Researcher: The target is the cyclic AMP receptor-like protein from Syntrophus.

Target sequence: MLNVNRSEGMIPAVSSLEERAELLERSQWMPELSWRQVENLARYLQGARTVRGGTMIHEGSREAFMCILAEGRVHIIKEDVEGREKLLSVITRGQTFGEMSLFDGEPRSASVKAAEDTTVLVLTRANLHRLMEEAPILGAKILYKLGRLMSQRLRMTSGKLVDHL

Starting nanobody, numbered sequentially: QVQLQESGGGLVQAGGSLRLSCTTSGLTSSLRTVSWFRQAPGEEREFVGAIYLASGATDYADSVKGRFTISRDNAKNTFYLQMNSLKTEDTAVYYCAARPRYGGNIPENYQYWGQGTQVTVSS

Folding the sequences together gives this model.
């Protein structure tokens, strides 16, 4: 169950399974999924909304969930050593955020704020584990996509680092 | 079995407005999405916009976003495409289509089609 009390800016929404499946389809996150896989994946997701300016993930917090962005735009923000906020990335429809905590269990490496009113589908660590146990083929597809995303993000980060050496 | 019938096409000057209707009948309870597509002569069918039936949410092609609006009237089993600020590039045969399954908004995913209605935008 989504614990929105830890994420003050996110409010539960999109409660019906059919609406969550529609939202997943509209997100275009994994257009390669069959219609049955869309229905099945939706069973493991929870919907939430955040108004512009709301904080969805606080740097350093320990809640373990990721989000699929279906509507809106979010900013990934991290404080530098001087306490100044730096924009690391902009996330738009069809992209995800917060997935590192699903894999390593470490505190959140950055904050995530809504740049617009947003709607997301939330996958908790517990539900990812249930998905892998109950629908392993679908679980494997999810894990592979997340691995590719993390690889792409690492390559982008490496490129930015080279520019500052 | 689902039947779709478009109406409301015609000739309109650039900058003008037109509202298309798509009346549905038959076993409509299983439908998930109703969409509008259009086809200019010699071209493939192009996605215009969709309405998702569980939530009422809509999506639009970039070329029409902000100018076209899809709505529904459940009492009349009718879907509308309101077209504003029309351009000559909008000239096409417009089709409504419906699908019972999740998938992308490409013609191959739509099982039910109307016969089309001509929209002609003159300069």
């Amino acid at each position: 169950m989504l614990n929105v009390n830890r994420s003050e800016g996110m409010i539960p929404a999109v409660s019906s399974l059919e609406e969550r499946a529609e939202l997943l389809e509209r997100s275009q996150w994994m257009p390669e999924l069959s219609w049955r896989q869309v229905e099945n994946l939706a069973r493991y997701l929870q919907g939430a909304r955040t108004v512009r300016g709301g904080t969805m993930i606080h740097e350093g917090s320990r809640e373990a969930f990721m989000c699929i962005l279906a509507e809106g735009r979010v900013h990934i923000i991290k404080e530098d050593v001087e306490g100044r906020e730096k924009l690391l990335s902009v996330i738009t429809r069809g992209q995800t955020f917060g997935e590192m905590s699903l894999f390593d269990g470490e505190p959140r490496s950055a904050s995530v704020k809504a740049a617009e009113d947003t709607t997301v589908l939330v996958l908790t660590r517990a539900n990812l584990h249930r998905l892998m146990e109950e629908a392993p083929i679908l679980g494997a597809k999810i894990l592979y996509k997340l691995g590719r995303l993390m690889s792409q993000r690492l390559r982008m980060t490496s490129g930015k680092l080279v520019d500052h050496l | 079995q689902v039947q779709l019938q478009e109406s409301g096409g015609g000739l309109v000057q650039a900058g003008g407005s037109l509202r298309l209707s798509c009346t549905t009948s038959g076993l409509t309870s299983s439908l998930r999405t109703v969409s509008w597509f259009r086809q200019a002569p010699g071209e493939e069918r192009e996605f215009v916009g969709a309405i998702y039936l569980a939530s009422g949410a809509t999506d639009y092609a970039d070329s029409v976003k902000g100018r076209f609006t899809i709505s529904r009237d459940n009492a009349k089993n009718t879907f509308y495409l309101q077209m504003n600020s029309l351009k000559t590039e909008d000239t096409a045969v417009y089709y409504c289509a419906a699908r019972p399954r999740y998938g992308g908004n490409i013609p191959e995913n739509y099982q039910y089609w109307g016969q089309g209605t001509q929209v002609t935008v003159s300069s």

Modeller: All structures and binding changes here are computational predictions rather than experimental observations.

Researcher: What does A57I do in the nanobody's CDR2?

Modeller: Computed binding goes down. Alanine only grazes target R26, whereas isoleucine rests against L23 and R26. Binder S55 gains contact with target E19, while binder A54 stops packing against E22. The extra hydrophobic contact may not repay that rearrangement.

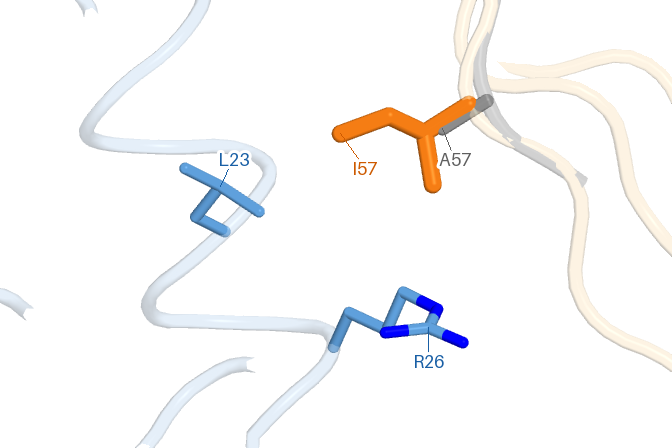
A57I near target L23 and R26, with the old side chain gray, the new one orange and target residues blue. Here and below, any dashes link polar atoms that lie close in one sampled model; only those that persist from model to model count as bonds in the text.

Researcher: And R32A in CDR1 with D59Y in CDR2?

Modeller: The pair ranks far lower, with no reliable binding position. R32 forms a salt bridge with target E39, and D59 with target R26 and R93. Removing those charges is a plausible cause, though the replacements' effects cannot be separated.

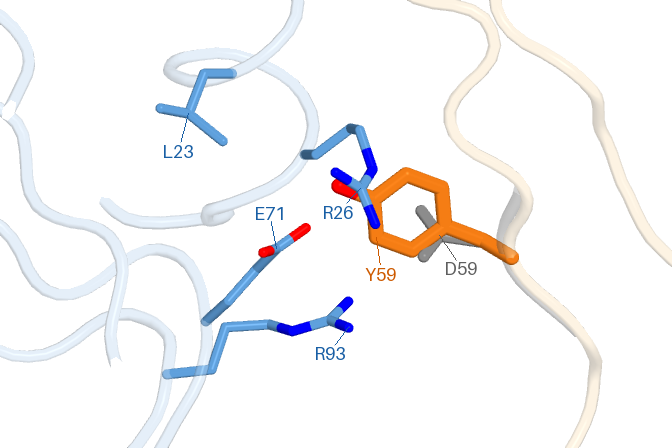
D59Y, overlaid on the earlier pose, near target L23, R26, E71 and R93.

Researcher: What about Q111D in CDR3?

Modeller: It is predicted to be harmful. Neither residue keeps steady contact with the target, so the contacts offer no explanation.

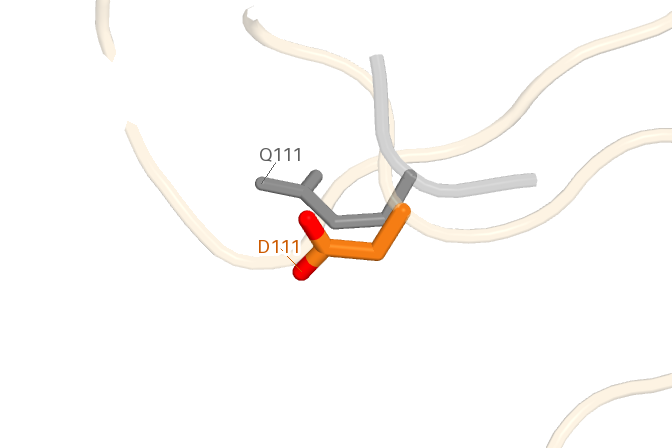
Q111D, with no target residue close enough to draw.

Researcher: The next step combines Y52K in CDR2 and G103A in CDR3.

Modeller: The predicted effect is strongly negative, and the placement becomes uncertain. Y52 lies against target E22 and R26, while G103's backbone hydrogen-bonds to target E25. Lysine might substitute poorly for the flat ring, especially beside an arginine, but either replacement could be responsible.

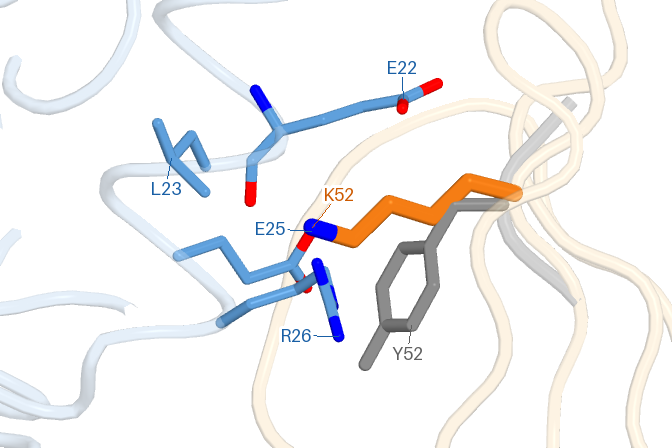
Y52K, overlaid on the earlier pose, near target E22, L23, E25 and R26.

Researcher: How does A57W fare?

Modeller: Computed binding goes up, making this the parent sequence. Tryptophan covers target L23 and R26 and reaches E71, and binder D59 now also packs against R26. The broad ring may offer enough surface to outweigh losing binder R32's salt bridge to E39 and A54's packing against E22.

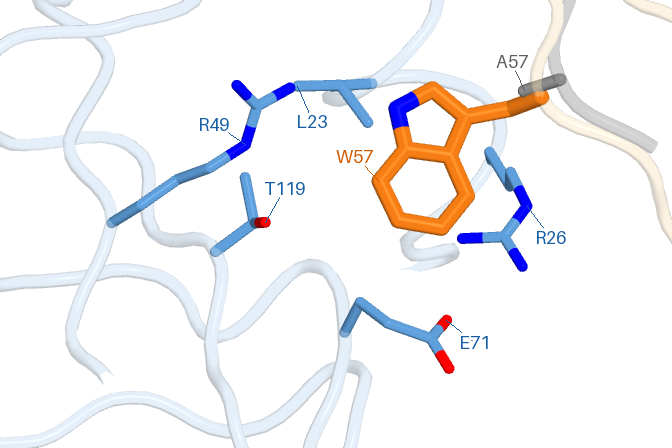
A57W among target L23, R26, R49, E71 and T119.

Researcher: Then S55V in CDR2 with G103N?

Modeller: This ranks much lower and has no dependable pose. S55 touches target E19 and hydrogen-bonds to E22 through both backbone and hydroxyl. Valine lacks that hydroxyl, and asparagine might disturb G103's backbone bond to target E25, but neither is tested alone.

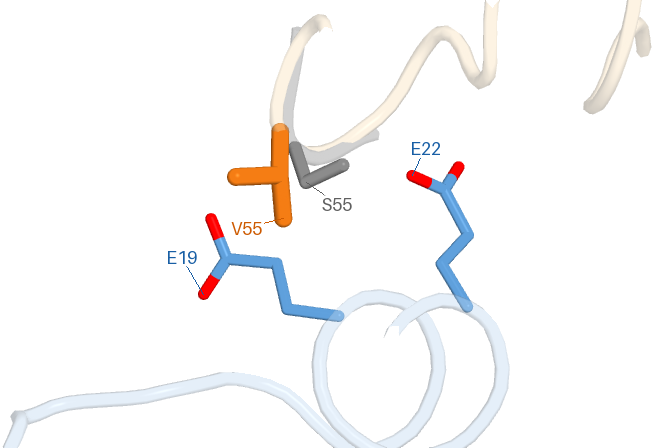
S55V beside target E19 and E22.

Researcher: What happens with R32P and, in CDR3, Y102F?

Modeller: Computed binding drops sharply, leaving the arrangement unresolved. R32 now only brushes target E22 and E39, whereas Y102 nestles among A21, E22, E25, W35 and V38. Losing tyrosine's hydroxyl could matter, as could proline constraining CDR1.

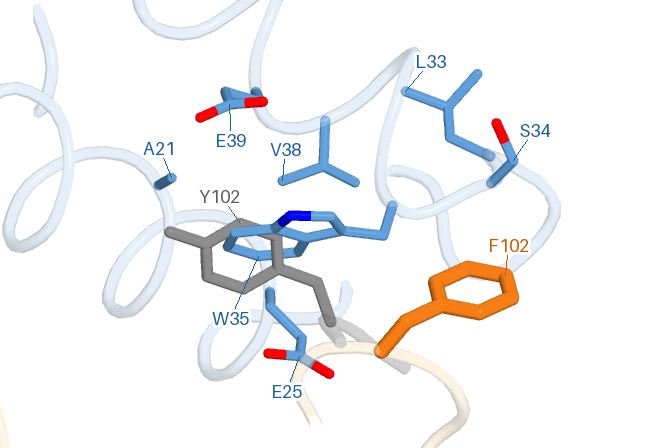
Y102F with target A21, E25, W35, V38 and E39 among its neighbours.

Researcher: And Y52D together with R99Y in CDR3?

Modeller: They are predicted to be very harmful, with no convincing complex. Aspartate replaces the ring lying on target E22 and R26 with a negative charge, while tyrosine cannot keep R99's salt bridge to target E25. Both plausibly suit this acidic patch poorly.

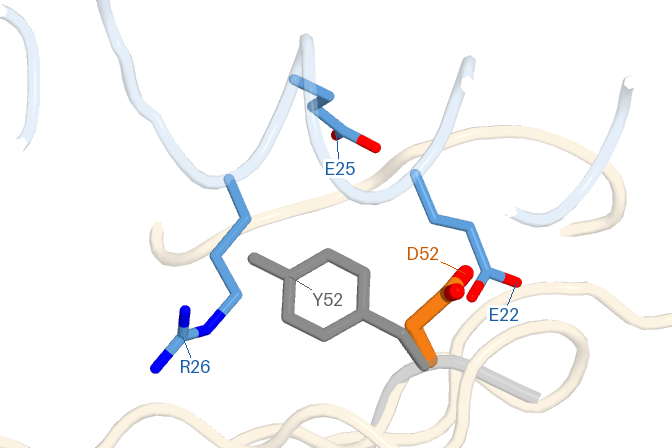
Y52D, overlaid on the earlier pose, near target E22, E25 and R26.

Researcher: Suppose the replacements are R32N and D59G.

Modeller: The design ranks far lower and cannot be placed reliably. R32's contacts are marginal, but glycine removes D59's packing on target R26 and its salt bridges to R26 and R93. That makes D59G the likelier suspect, without isolating it.

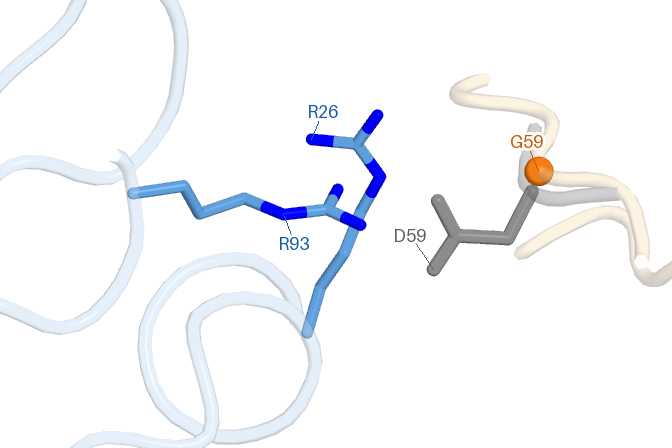
D59G, overlaid on the earlier pose, near target R26 and R93.

Researcher: What about A54R and W57S, both in CDR2?

Modeller: Their predicted effect is heavily negative, and the pose is uncertain. A54 sits against target E18 and E19, its backbone bonded to E22. Arginine may be too bulky there despite its complementary charge, and serine gives up tryptophan's coverage of L23, R26 and E71.

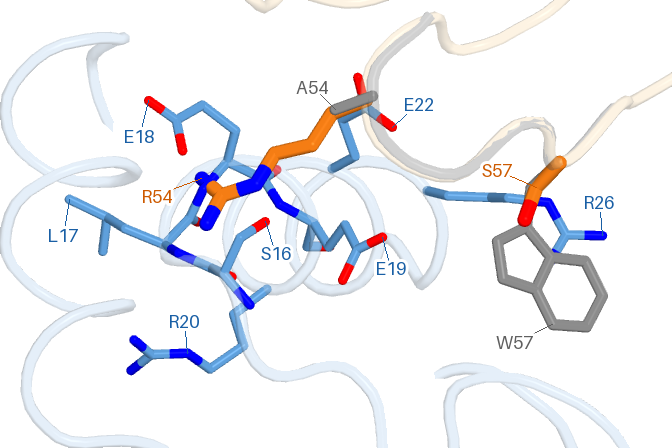
A54R and W57S, overlaid on the earlier pose, near target residues including E18, E19, E22 and R26.

Researcher: How does Q111D do with W57 present?

Modeller: Computed binding goes down again, still without lasting target contact at this position. Extra negative charge might be unwelcome near an acidic surface, but that is conjecture.

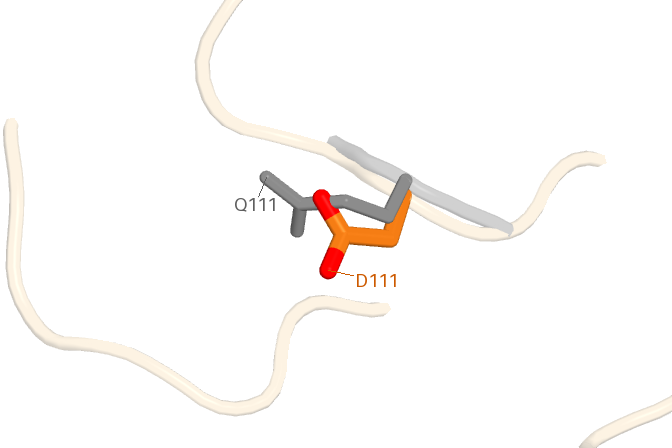
Q111D, with no target residue within drawing range.

Researcher: And R101Q alone, in CDR3?

Modeller: It ranks far lower, with no trustworthy placement. R101 lies against target W35. Arginine's flat, positive end can interact favorably with an aromatic ring, and the shorter, neutral glutamine probably cannot fill that role.

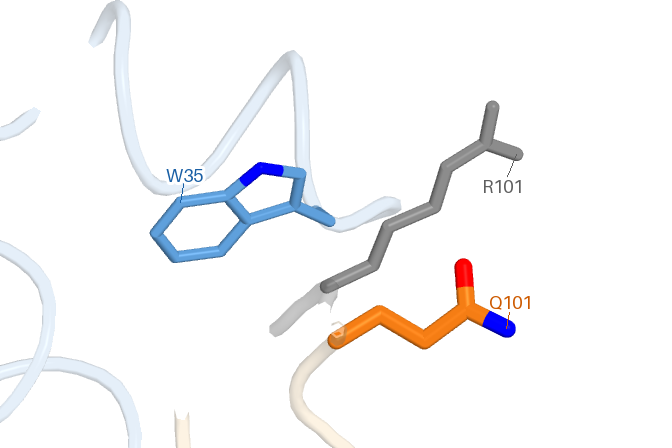
R101Q beside target W35.

Researcher: This step pairs S55V with W57I.

Modeller: The pair is predicted to be helpful and becomes the parent sequence. V55 loses serine's side-chain hydrogen bond to target E22, but keeps the backbone bond and E19 contact and adds hydrophobic L23. I57 retains only R26. Binder A54 packs against E22 again, while binder T58 loses a backbone bond to R26. Valine may take over covering L23, although both new residues previously appeared in lower-ranking designs, so context seems important.

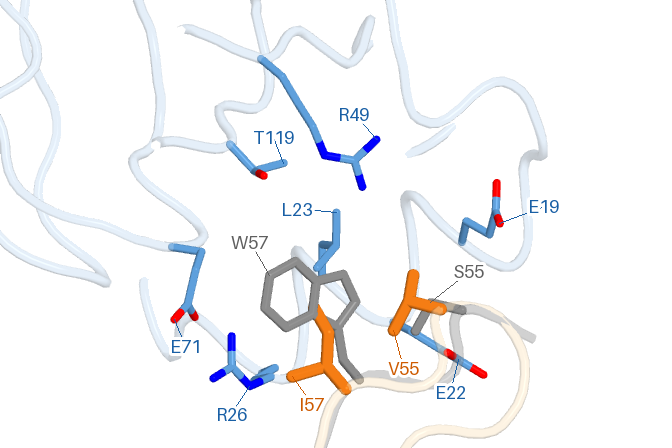
S55V and W57I near target residues including E19, E22, L23 and R26.

Researcher: What do R99Y and R101K do?

Modeller: Computed binding falls steeply, and the nanobody shifts. Y99 loses the salt bridge to target E25 and has no steady contact, while K101 leaves W35 and only skims E25. Binder Y102 trades A21 and E22 for R26 and Q28, R32 meets W35, and D59 stops packing against R26. Keeping a positive charge at 101 does not rescue this pair.

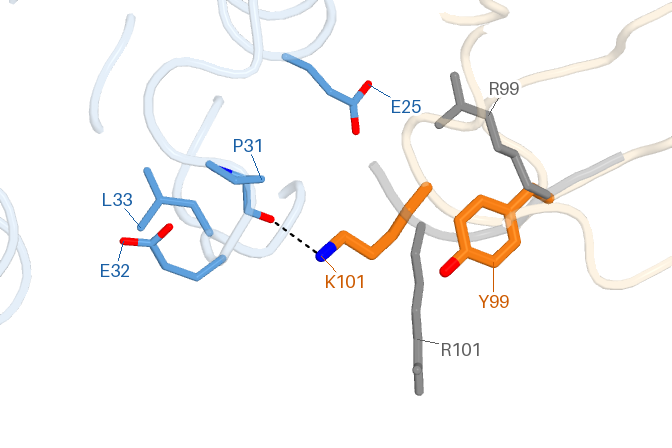
R101K and R99Y, with the old binder overlaid on the new pose, near target E25, P31, E32 and L33.

Researcher: And I57V with G103N?

Modeller: This ranks higher and is carried forward as the parent sequence. The smaller valine still touches target R26. N103 only grazes E25 and W35, but binder G104 takes over the backbone bond to E25. Binder T58 regains its backbone bond to R26, while A54 loses its packing against E22. The revised hydrogen bonding may explain the gain, though neither replacement earns individual credit.

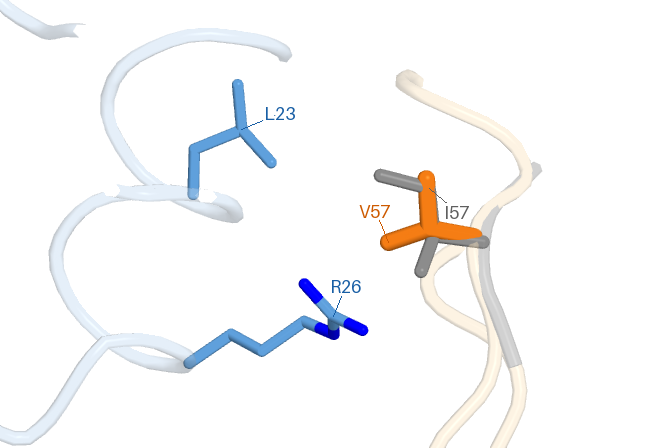
I57V beside target L23 and R26.

Researcher: How about Y52F with G104E in CDR3?

Modeller: The predicted effect is severely negative, with no settled pose. Phenylalanine preserves the ring that meets target E22 and R26, though not its hydroxyl. Glutamate adds bulk and negative charge where G104's backbone bonds to target E25, so repulsion is one possible cause.

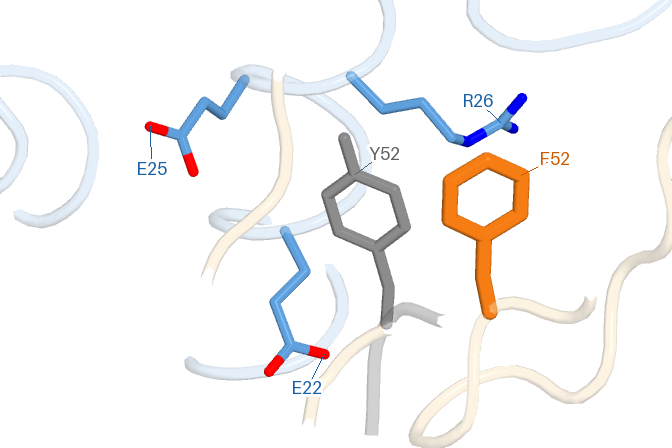
Y52F near target E22, E25 and R26.

Researcher: What does V55E do by itself?

Modeller: Computed binding goes far down, and no reliable complex emerges. Valine contacts target E19 and L23, with its backbone bonded to E22. Glutamate would probably be repelled by the acidic residues and suit the leucine poorly.

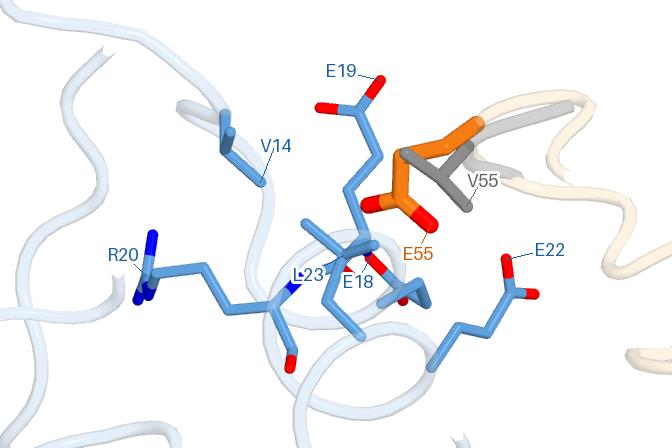
V55E, overlaid on the earlier pose, near target residues including E18, E19, E22 and L23.

Researcher: And A54S with G104R?

Modeller: Together they rank much lower, and the placement is unclear. Serine adds a hydroxyl where A54 fits against target E18 and E19. Arginine could attract target E25, but may disrupt the backbone shape that lets G104 bond to it. Their contributions remain unresolved.

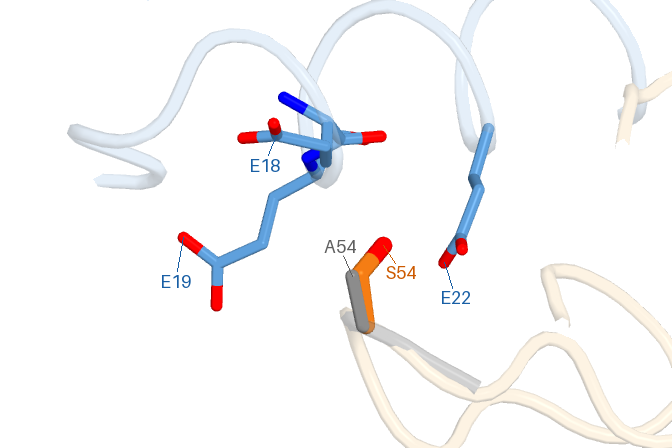
A54S beside target E18, E19 and E22.

Researcher: Which design is best overall?

Modeller: The one carrying S55V, A57V and G103N relative to the start. It ranks far higher than the starting nanobody, and its interface is predicted with confidence.

Final sequence: QVQLQESGGGLVQAGGSLRLSCTTSGLTSSLRTVSWFRQAPGEEREFVGAIYLAVGVTDYADSVKGRFTISRDNAKNTFYLQMNSLKTEDTAVYYCAARPRYNGNIPENYQYWGQGTQVTVSS

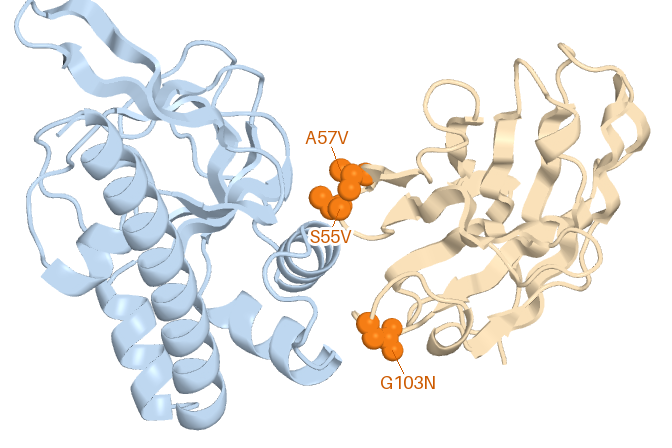
The final complex, with the target pale blue, the binder pale orange and side chains differing from the start as orange spheres.

Researcher: So what does this target want from a binder?

Modeller: The predictions favor CDR2 and CDR3 fitting closely against the helical surface around target E22, E25, R26 and W35. In CDR2, that means aromatic Y52 against E22 and R26, small A54 against E18 and E19, and compact hydrophobic valines at 55 and 57 against L23 and R26 respectively. Acidic D59 pairs with target R26 and the loop residue R93. The binder's backbone also contributes, bonding to E22 from positions 53 to 55, to R26 from T58, and to E25 from G104.

In CDR3, the predictions favor R99 for pairing with E25, R101 against W35, and Y102 spanning A21, E22, E25, W35, V38 and E39, with asparagine accommodated at 103. They argue most directly against glutamate at 55, glutamine at 101 and aspartate at 111. Replacing Y52, A54, D59, R99, Y102 or G104 also looks risky, though that evidence comes only from paired replacements.